# Side-chain changes in a minibinder against a pentapeptide repeat protein

The starting design was a helical minibinder of 78 residues, set against the loops of a pentapeptide repeat protein from Gammaproteobacteria.

Target sequence: MRNKSKSRPDHSKVDWRNLEKDGENFRKFNFFSARFEFSKLTNCDFSAVSAKRACFINADLSGSNFTGANLEGANFRGANLTGVNFKSAVLKHANFENAIVDGANFLNVNINMVKKLKLSESQQREIEEAKQAEKDRAAADLAARKAKKEAELNQ

Starting binder: QAYDEDAFKFLANQIEQIRDEIPESDIPGLKDLREDVDWLKREAKKARLKPSHLSLLRREIDELYREIEEQIERVRRQ

The predicted pose of the binder on its target:
Amino acid sequence: MRNKSKSRPDHSKVDWRNLEKDGENFRKFNFFSARFEFSKLTNCDFSAVSAKRACFINADLSGSNFTGANLEGANFRGANLTGVNFKSAVLKHANFENAIVDGANFLNVNINMVKKLKLSESQQREIEEAKQAEKDRAAADLAARKAKKEAELNQ
Amino acid sequence: QAYDEDAFKFLANQIEQIRDEIPESDIPGLKDLREDVDWLKREAKKARLKPSHLSLLRREIDELYREIEEQIERVRRQ
């Protein structure tokens, strides 16, 4: 739950409301319960951050990267998330009410646990196609293992 | 200066998230949550909140302390 890694820059509980940065590197930072309300943090690298319960209400995060971030309980209400990459992020209990998610990537995210997330038809289609591709690969791998085992038994 | 409505929303959301974590936490986790509640109590005193909002948050914070201690006792009895 808490980020106790000694290699993470610790900015838990910071009050950075109205912060303006473009292209900043925050990779692997600890932003637990940090405040970013009304910030403009465009094209920033938030990959692998620990940002549980962080508040991004009305923030402009367009183009930013949250790949692999822990965003459990994060609040994105009213945020501009245009083109944001959430691939493999943890978004359990995160709130997307009134957020703009056009072009955002939700690959490998459990979206059933998020609050108020509204996706376009194309985004929904991309997620469903990725799920089906993963199922097809899993079935092929299982079939290959069975075929190998059967071949071994027939030798 | 006007009351800080954003601070109220922020603190209320933190309380809600902590309450959701209580049944999922082990003893070390519950102690961490108690420290989080200590922090919330300090932030509520510092924020420029309407009196009605402050009263609500104080009541919720007191309940969180109670809920955490009850869960610690429940886990210890298992």
């Amino acid at each position: 739950m808490r980020n106790k890694s000694k290699s993470r820059p610790d900015h838990s509980k910071v009050d950075w409301r109205n912060l303006e940065k473009d292209g900043e590197n925050f990779r692997k930072f600890n932003f637990f319960s940090a405040r970013f309300e009304f910030s403009k943090l465009t094209n920033c690298d938030f990959s692998a951050v620990s940002a549980k319960r962080a508040c991004f209400i009305n923030a402009d995060l367009s183009g930013s990267n949250f790949t692999g971030a822990n965003l459990e309980g994060a609040n994105f209400r009213g945020a501009n998330l245009t083109g944001v990459n959430f691939k493999s992020a943890v978004l359990k209990h995160a709130n997307f009410e009134n957020a703009i998610v056009d072009g955002a990537n939700f690959l490998n995210v459990n979206i059933n646990m998020v609050k108020k997330l509204k996706l376009s038809e194309s985004q929904q289609r991309e997620i469903e196609e990725a799920k089906q591709a993963e199922k097809d690969r899993a079935a092929a791998d299982l079939a290959a293992r069975k075929a190998k085992k059967e071949a071994e038994l027939n030798q | 200066q006007a009351y800080d409505e954003d601070a109220f929303k922020f603190l209320a959301n933190q309380i809600e998230q902590i309450r959701d974590e209580i049944p999922e936490s082990d003893i070390p986790g519950l102690k961490d949550l108690r420290e989080d509640v200590d922090w919330l109590k300090r932030e509520a005193k510092k924020a420029r909140l309407k009196p009605s909002h402050l009263s609500l948050l104080r009541r919720e914070i007191d309940e969180l302390y109670r809920e955490i201690e009850e869960q610690i006792e429940r886990v210890r009895r298992q």

Every structure and outcome here reflects a computed view of the interface, not a laboratory measurement.

Helix 1 supplied most of the contacts. Binder F10 lay against target R35 and C55, binder Q14 hydrogen-bonded to target S33 and the R53 backbone, and binder E21 formed salt bridges with target K52 and R53. From helix 2, binder D36 paired with target R2, K13 and R53, while binder W39 rested on target K13 and S33.

## A7D

Carrying A7D in helix 1, the binder was predicted to bind less well than the start. Alanine had only grazed target R35, and with aspartate the complex could not be placed reliably. An acid near arginine looks attractive, but it may have crowded the negative charges of binder D4 and D6. The start remained the running best.

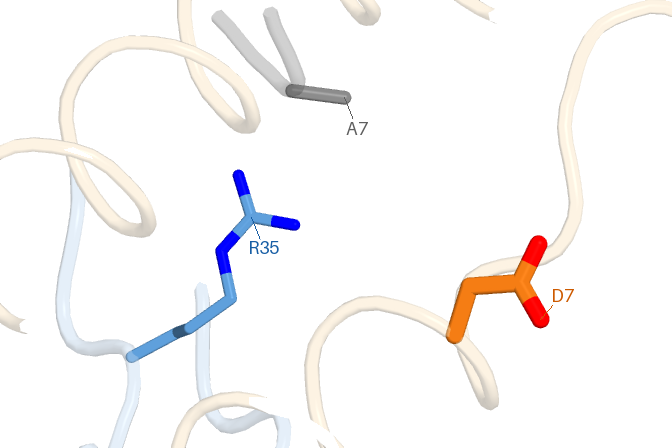
A7D laid onto the earlier design's pose near target R35, with the old side chain gray, the new one orange and target residues blue. In every panel, a dashed line is a polar contact in that particular model; the discussion ignores those that don't recur across predictions.

## Q14M

Under Q14M in helix 1, modelled binding was worse, and the change was dropped. Glutamine had hydrogen-bonded to target S33 and the R53 backbone. Methionine lacks the amide for those bonds, a plausible cause, although this candidate gave no dependable structure to inspect.

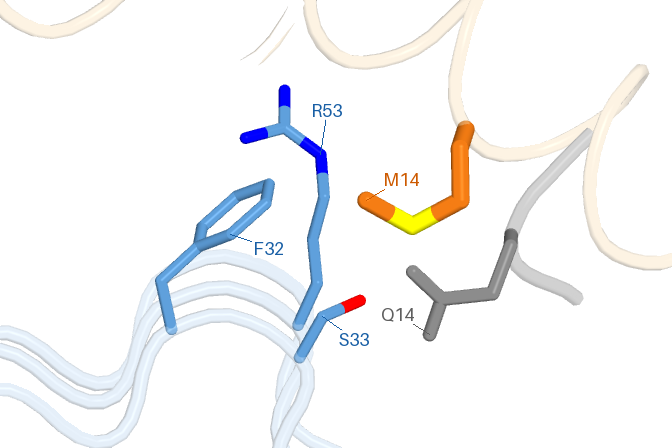
Q14M beside target F32, S33 and R53.

## D6S

The D6S variant was predicted to be a stronger binder than the running best, and replaced it. Early in helix 1, aspartate had leaned on target F38, whereas serine hydrogen-bonded to target R17 and R35. A small, neutral polar group probably suited this spot better than a charge against an aromatic ring.

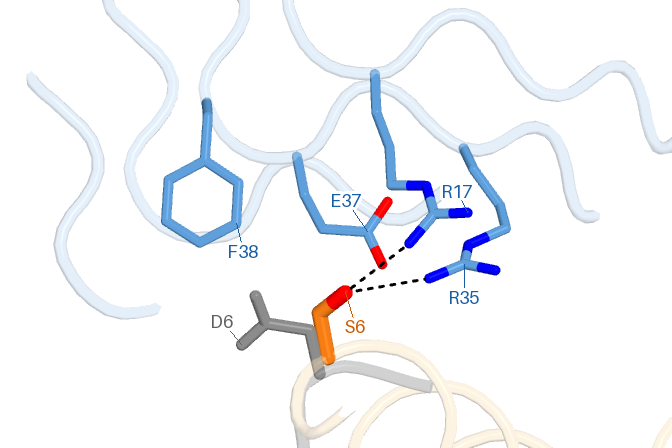
D6S with target R17, R35, E37 and F38.

## K9E

Carrying K9E, the binder improved in computed binding, and the change was kept. Lysine at this helix 1 position had found no lasting partner. Glutamate lay against target I57 and formed a salt bridge with target R77, so reversing the charge apparently put an idle position to work.

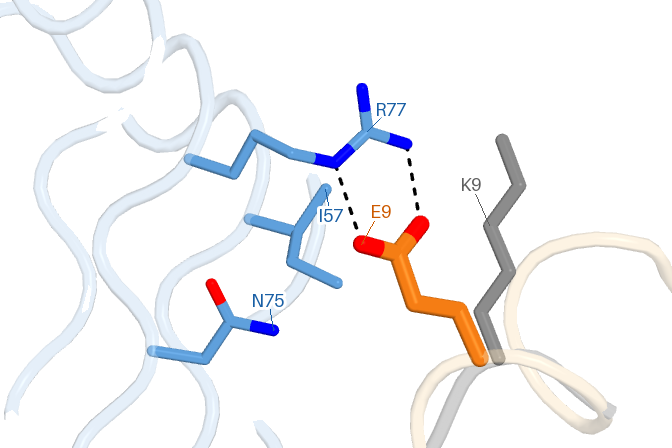
K9E near target I57, N75 and R77.

## Q14N

Under Q14N, predicted binding was worse, so glutamine stayed. Asparagine preserved the hydrogen bond to target S33 but lost both the backbone bond and the packing at target R53. A new bond from binder N13 to the target G73 backbone did not make up the difference. Together with Q14M, this suggested that the position needed both an amide and glutamine's reach.

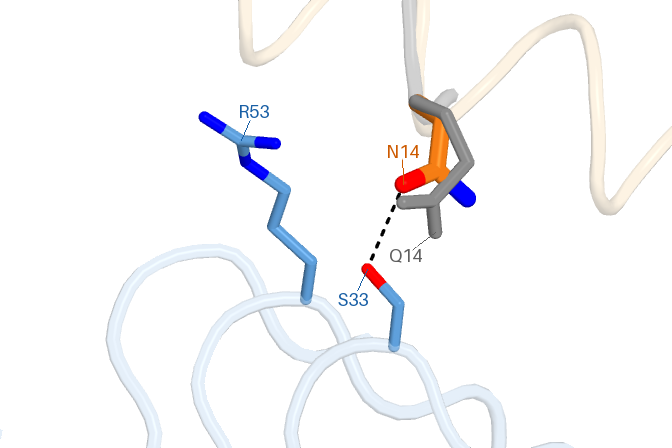
Q14N beside target S33 and R53.

## D36F

Built from the running best, the D36F variant was a far weaker binder in the prediction and was set aside. The helix 2 aspartate had formed salt bridges with target R2 and R53. No trustworthy arrangement emerged with phenylalanine, probably because a bulky, uncharged ring could not replace those pairings.

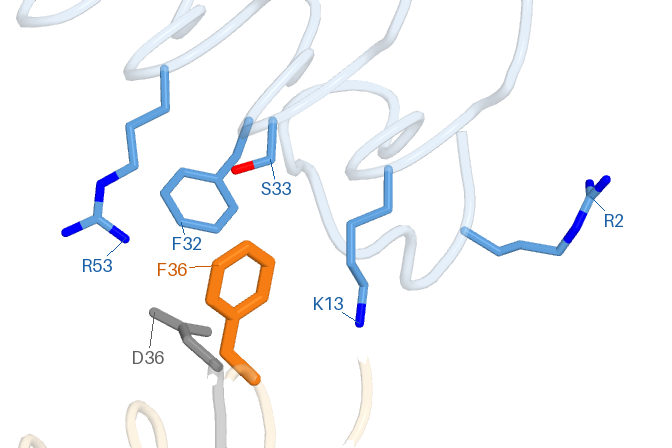
D36F among target R2, K13, F32, S33 and R53.

## D20I

With D20I in helix 1, the binder was expected to bind better, and it became the running best. Aspartate had hardly reached target H93, while isoleucine settled against it. A histidine ring offers a flat surface, which a hydrocarbon side chain can probably cover more easily than a well-hydrated carboxylate.

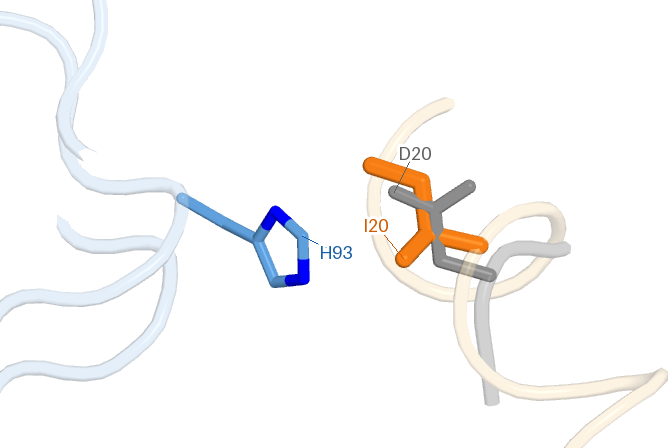
D20I next to target H93.

## A7S

Under A7S, computed binding was better, and the change was carried forward. Serine turned alanine's glancing contact with target R35 into a hydrogen bond. Unlike the aspartate tried earlier, it offered an acceptor with no charge and little extra bulk, which may explain the difference.

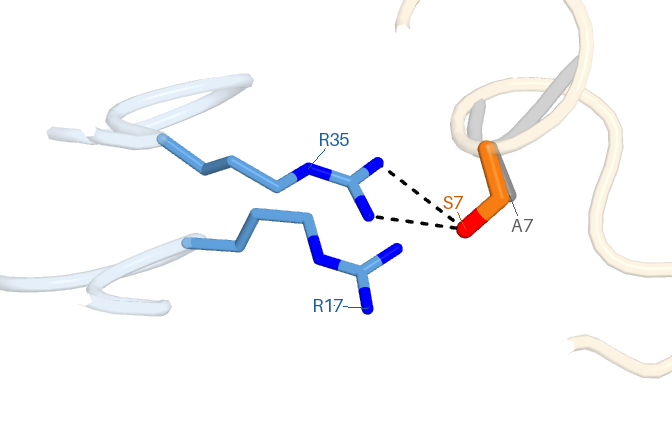
A7S with target R17 and R35.

## N13Q

The N13Q variant was predicted to be neither stronger nor weaker than the running best, and was not adopted. On helix 1, asparagine had brushed target G73 and N75. Glutamine hydrogen-bonded to the backbones of target R53 and G73 and rested on target N75. These contacts brought no clear gain, perhaps because shedding water and ordering a longer chain offset them.

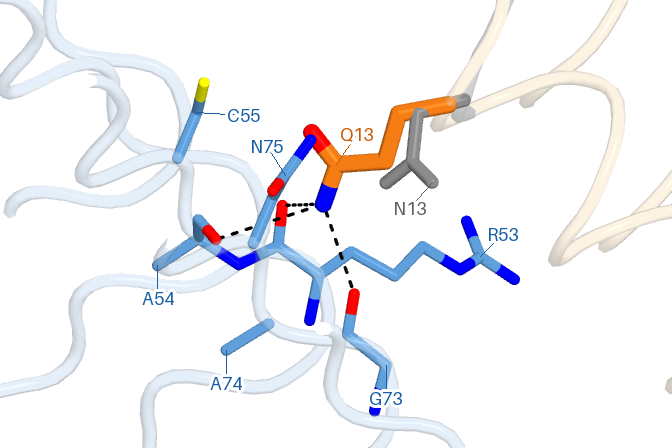
N13Q near target R53, G73, N75 and their neighbours.

## W39E

Carrying W39E in helix 2, the binder was impaired in modelled binding, so tryptophan stayed. Its ring had covered target K13 and S33, whereas glutamate scarcely met that lysine despite the opposite charge. Binder E24 also came close to the like-charged target E72. Lost packing was a likely cause, possibly compounded by that repulsion.

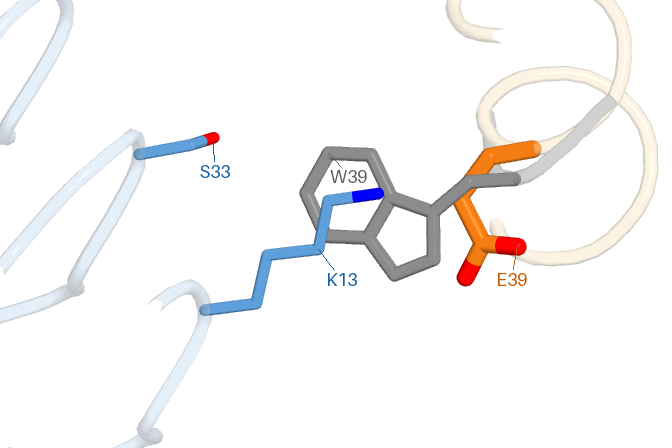
W39E beside target K13 and S33.

## F10Y

Under F10Y in helix 1, predicted binding was essentially unaffected, and phenylalanine was retained. Tyrosine kept the packing against target R35 and C55 and hydrogen-bonded to the backbone of target S33, a residue phenylalanine had simply leaned on. Meanwhile, binder W39 lost its contact with that serine, so gain and loss may have cancelled.

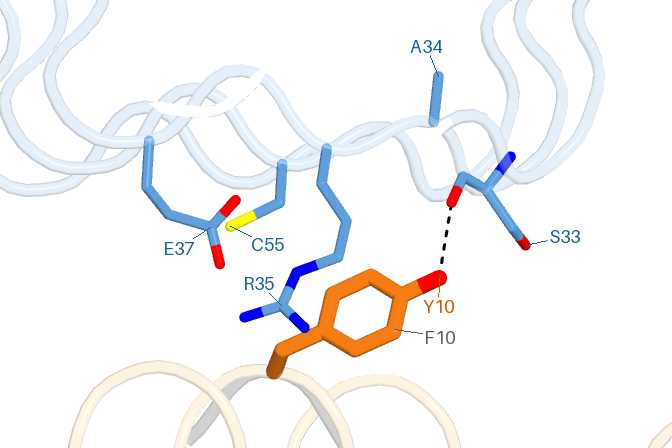
F10Y with target S33, A34, R35, E37 and C55.

## E63S

The E63S variant was about level with the running best in computed binding and was not kept. Neither side chain at this helix 3 position made a persistent contact with the target, which fits the neutral result.

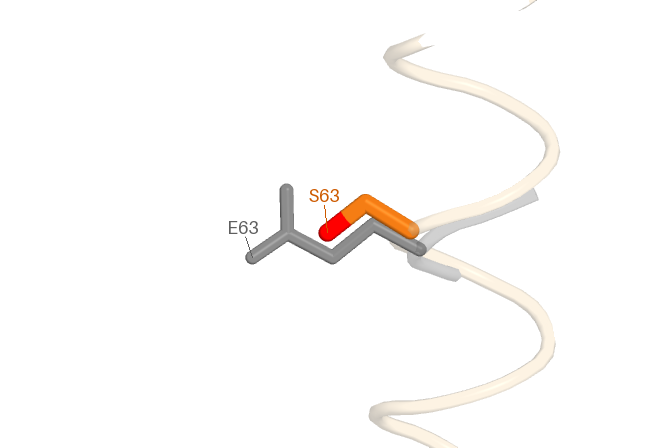
E63S, with no target residue near enough to draw.

## I18W

Carrying I18W in helix 1, the binder was greatly impaired in predicted binding, and isoleucine stayed. Tryptophan pressed against target R53, which isoleucine had only skimmed. Binder D36 also gained a salt bridge with target K13, and binder E21 was no longer close to the like-charged target E72. These favorable-looking contacts do not explain the result, though the large ring might have strained the binder's own helix packing.

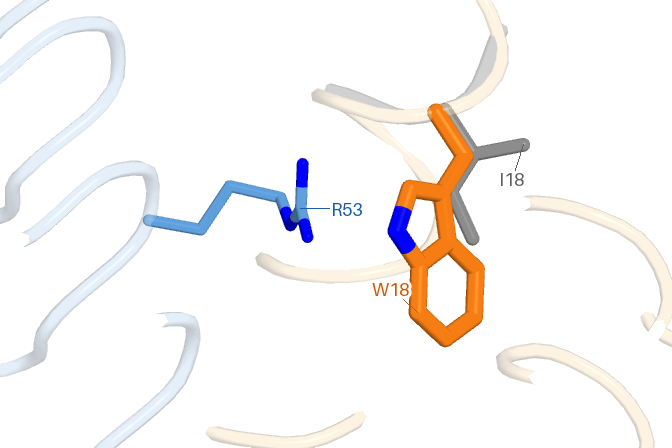
I18W next to target R53.

## S7E

Under S7E, modelled binding was far worse, and serine was retained. Glutamate replaced the hydrogen bond to target R35 with salt bridges to target R17 and R35, but binder S6 lost its hydrogen bonds to both. The longer side chain seemingly competed with its neighbour. As with A7D, nearby arginines were not enough to make an acid suitable here.

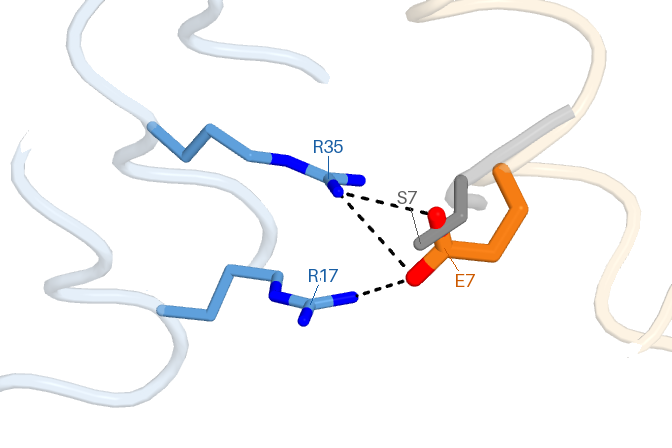
S7E with target R17 and R35.

## N13W

The N13W variant was the stronger binder in the prediction and became the running best. Where asparagine had made only faint contact, tryptophan hydrogen-bonded to the target G73 backbone and spread across target G73, N75, N95 and K115. Binder Q14 gave up its packing against target R53. Since glutamine at position 13 had also bonded to that glycine without benefit, the ring's broad coverage probably supplied the gain.

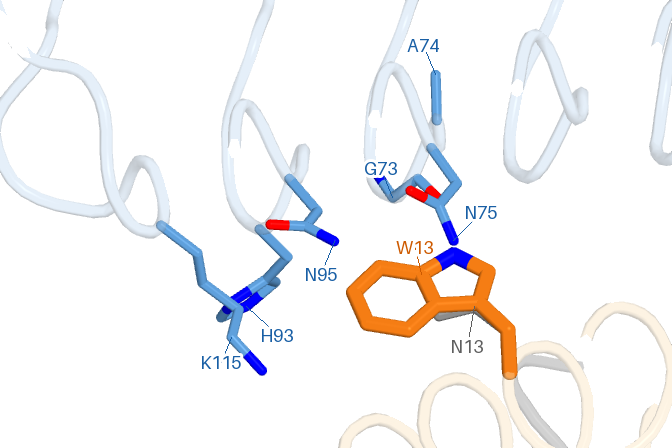
N13W among target G73, A74, N75, H93, N95 and K115.

## F10T

With F10T, the binder was predicted to bind far less well, and the change was discarded. Phenylalanine had lain against target R35 and C55, while the threonine candidate had no reliable placement. Given that tyrosine was tolerated, the site appeared to need an aromatic ring's size and flat face.

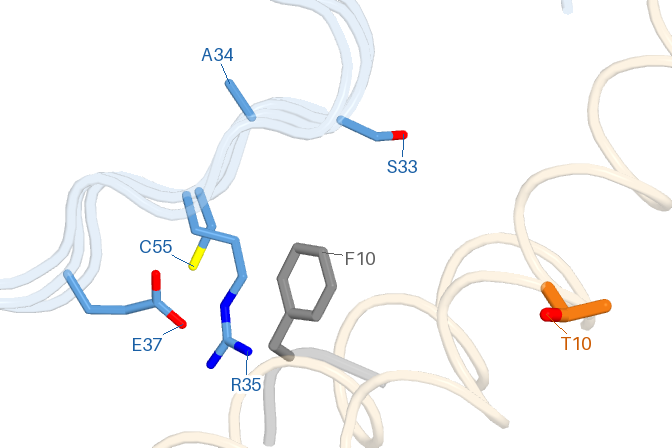
F10T laid onto the earlier design's pose near target S33, A34, R35, E37 and C55.

## The resulting design

The best design overall was the N13W candidate, which also carried D6S, A7S, K9E and D20I. It was predicted to bind far better than the start, with a confidently modelled interface.

Final binder: QAYDESSFEFLAWQIEQIRIEIPESDIPGLKDLREDVDWLKREAKKARLKPSHLSLLRREIDELYREIEEQIERVRRQ

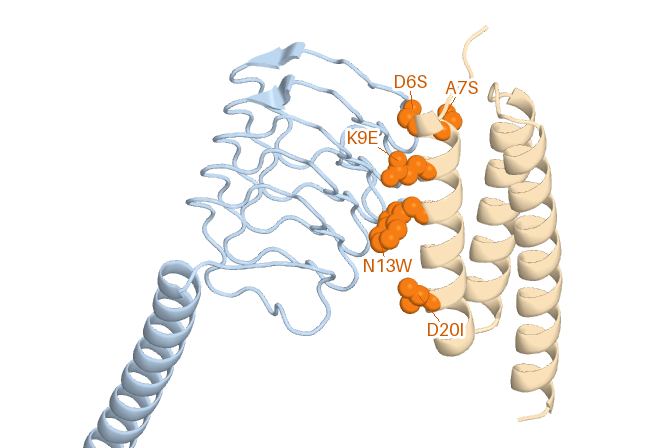
The whole final complex, with the target pale blue, the binder pale orange and side chains that differ from the start as orange spheres.

## What this target wants from a binder

Along binder helix 1, the predictions favored small, neutral hydrogen-bonding residues at positions 6 and 7, facing target R17 and R35, and glutamate at 9, facing target R77. They preferred an aromatic ring at 10 against target R35 and C55, and tryptophan at 13 across the loops around target G73. Glutamine at 14 linked target S33 to the R53 backbone, and hydrophobic isoleucine at 20 suited target H93. On helix 2, they favored aspartate at 36 for target R2 and R53, and tryptophan at 39 over target K13 and S33.

The predictions argued against acids at binder position 7, loss of the rings at 10 or 39, a shorter or nonpolar side chain at 14, and bulky aromatics at 18 or 36. Although this target surface is rich in arginine and lysine, added negative charge helped predicted binding only where it found a partner without costing an existing contact.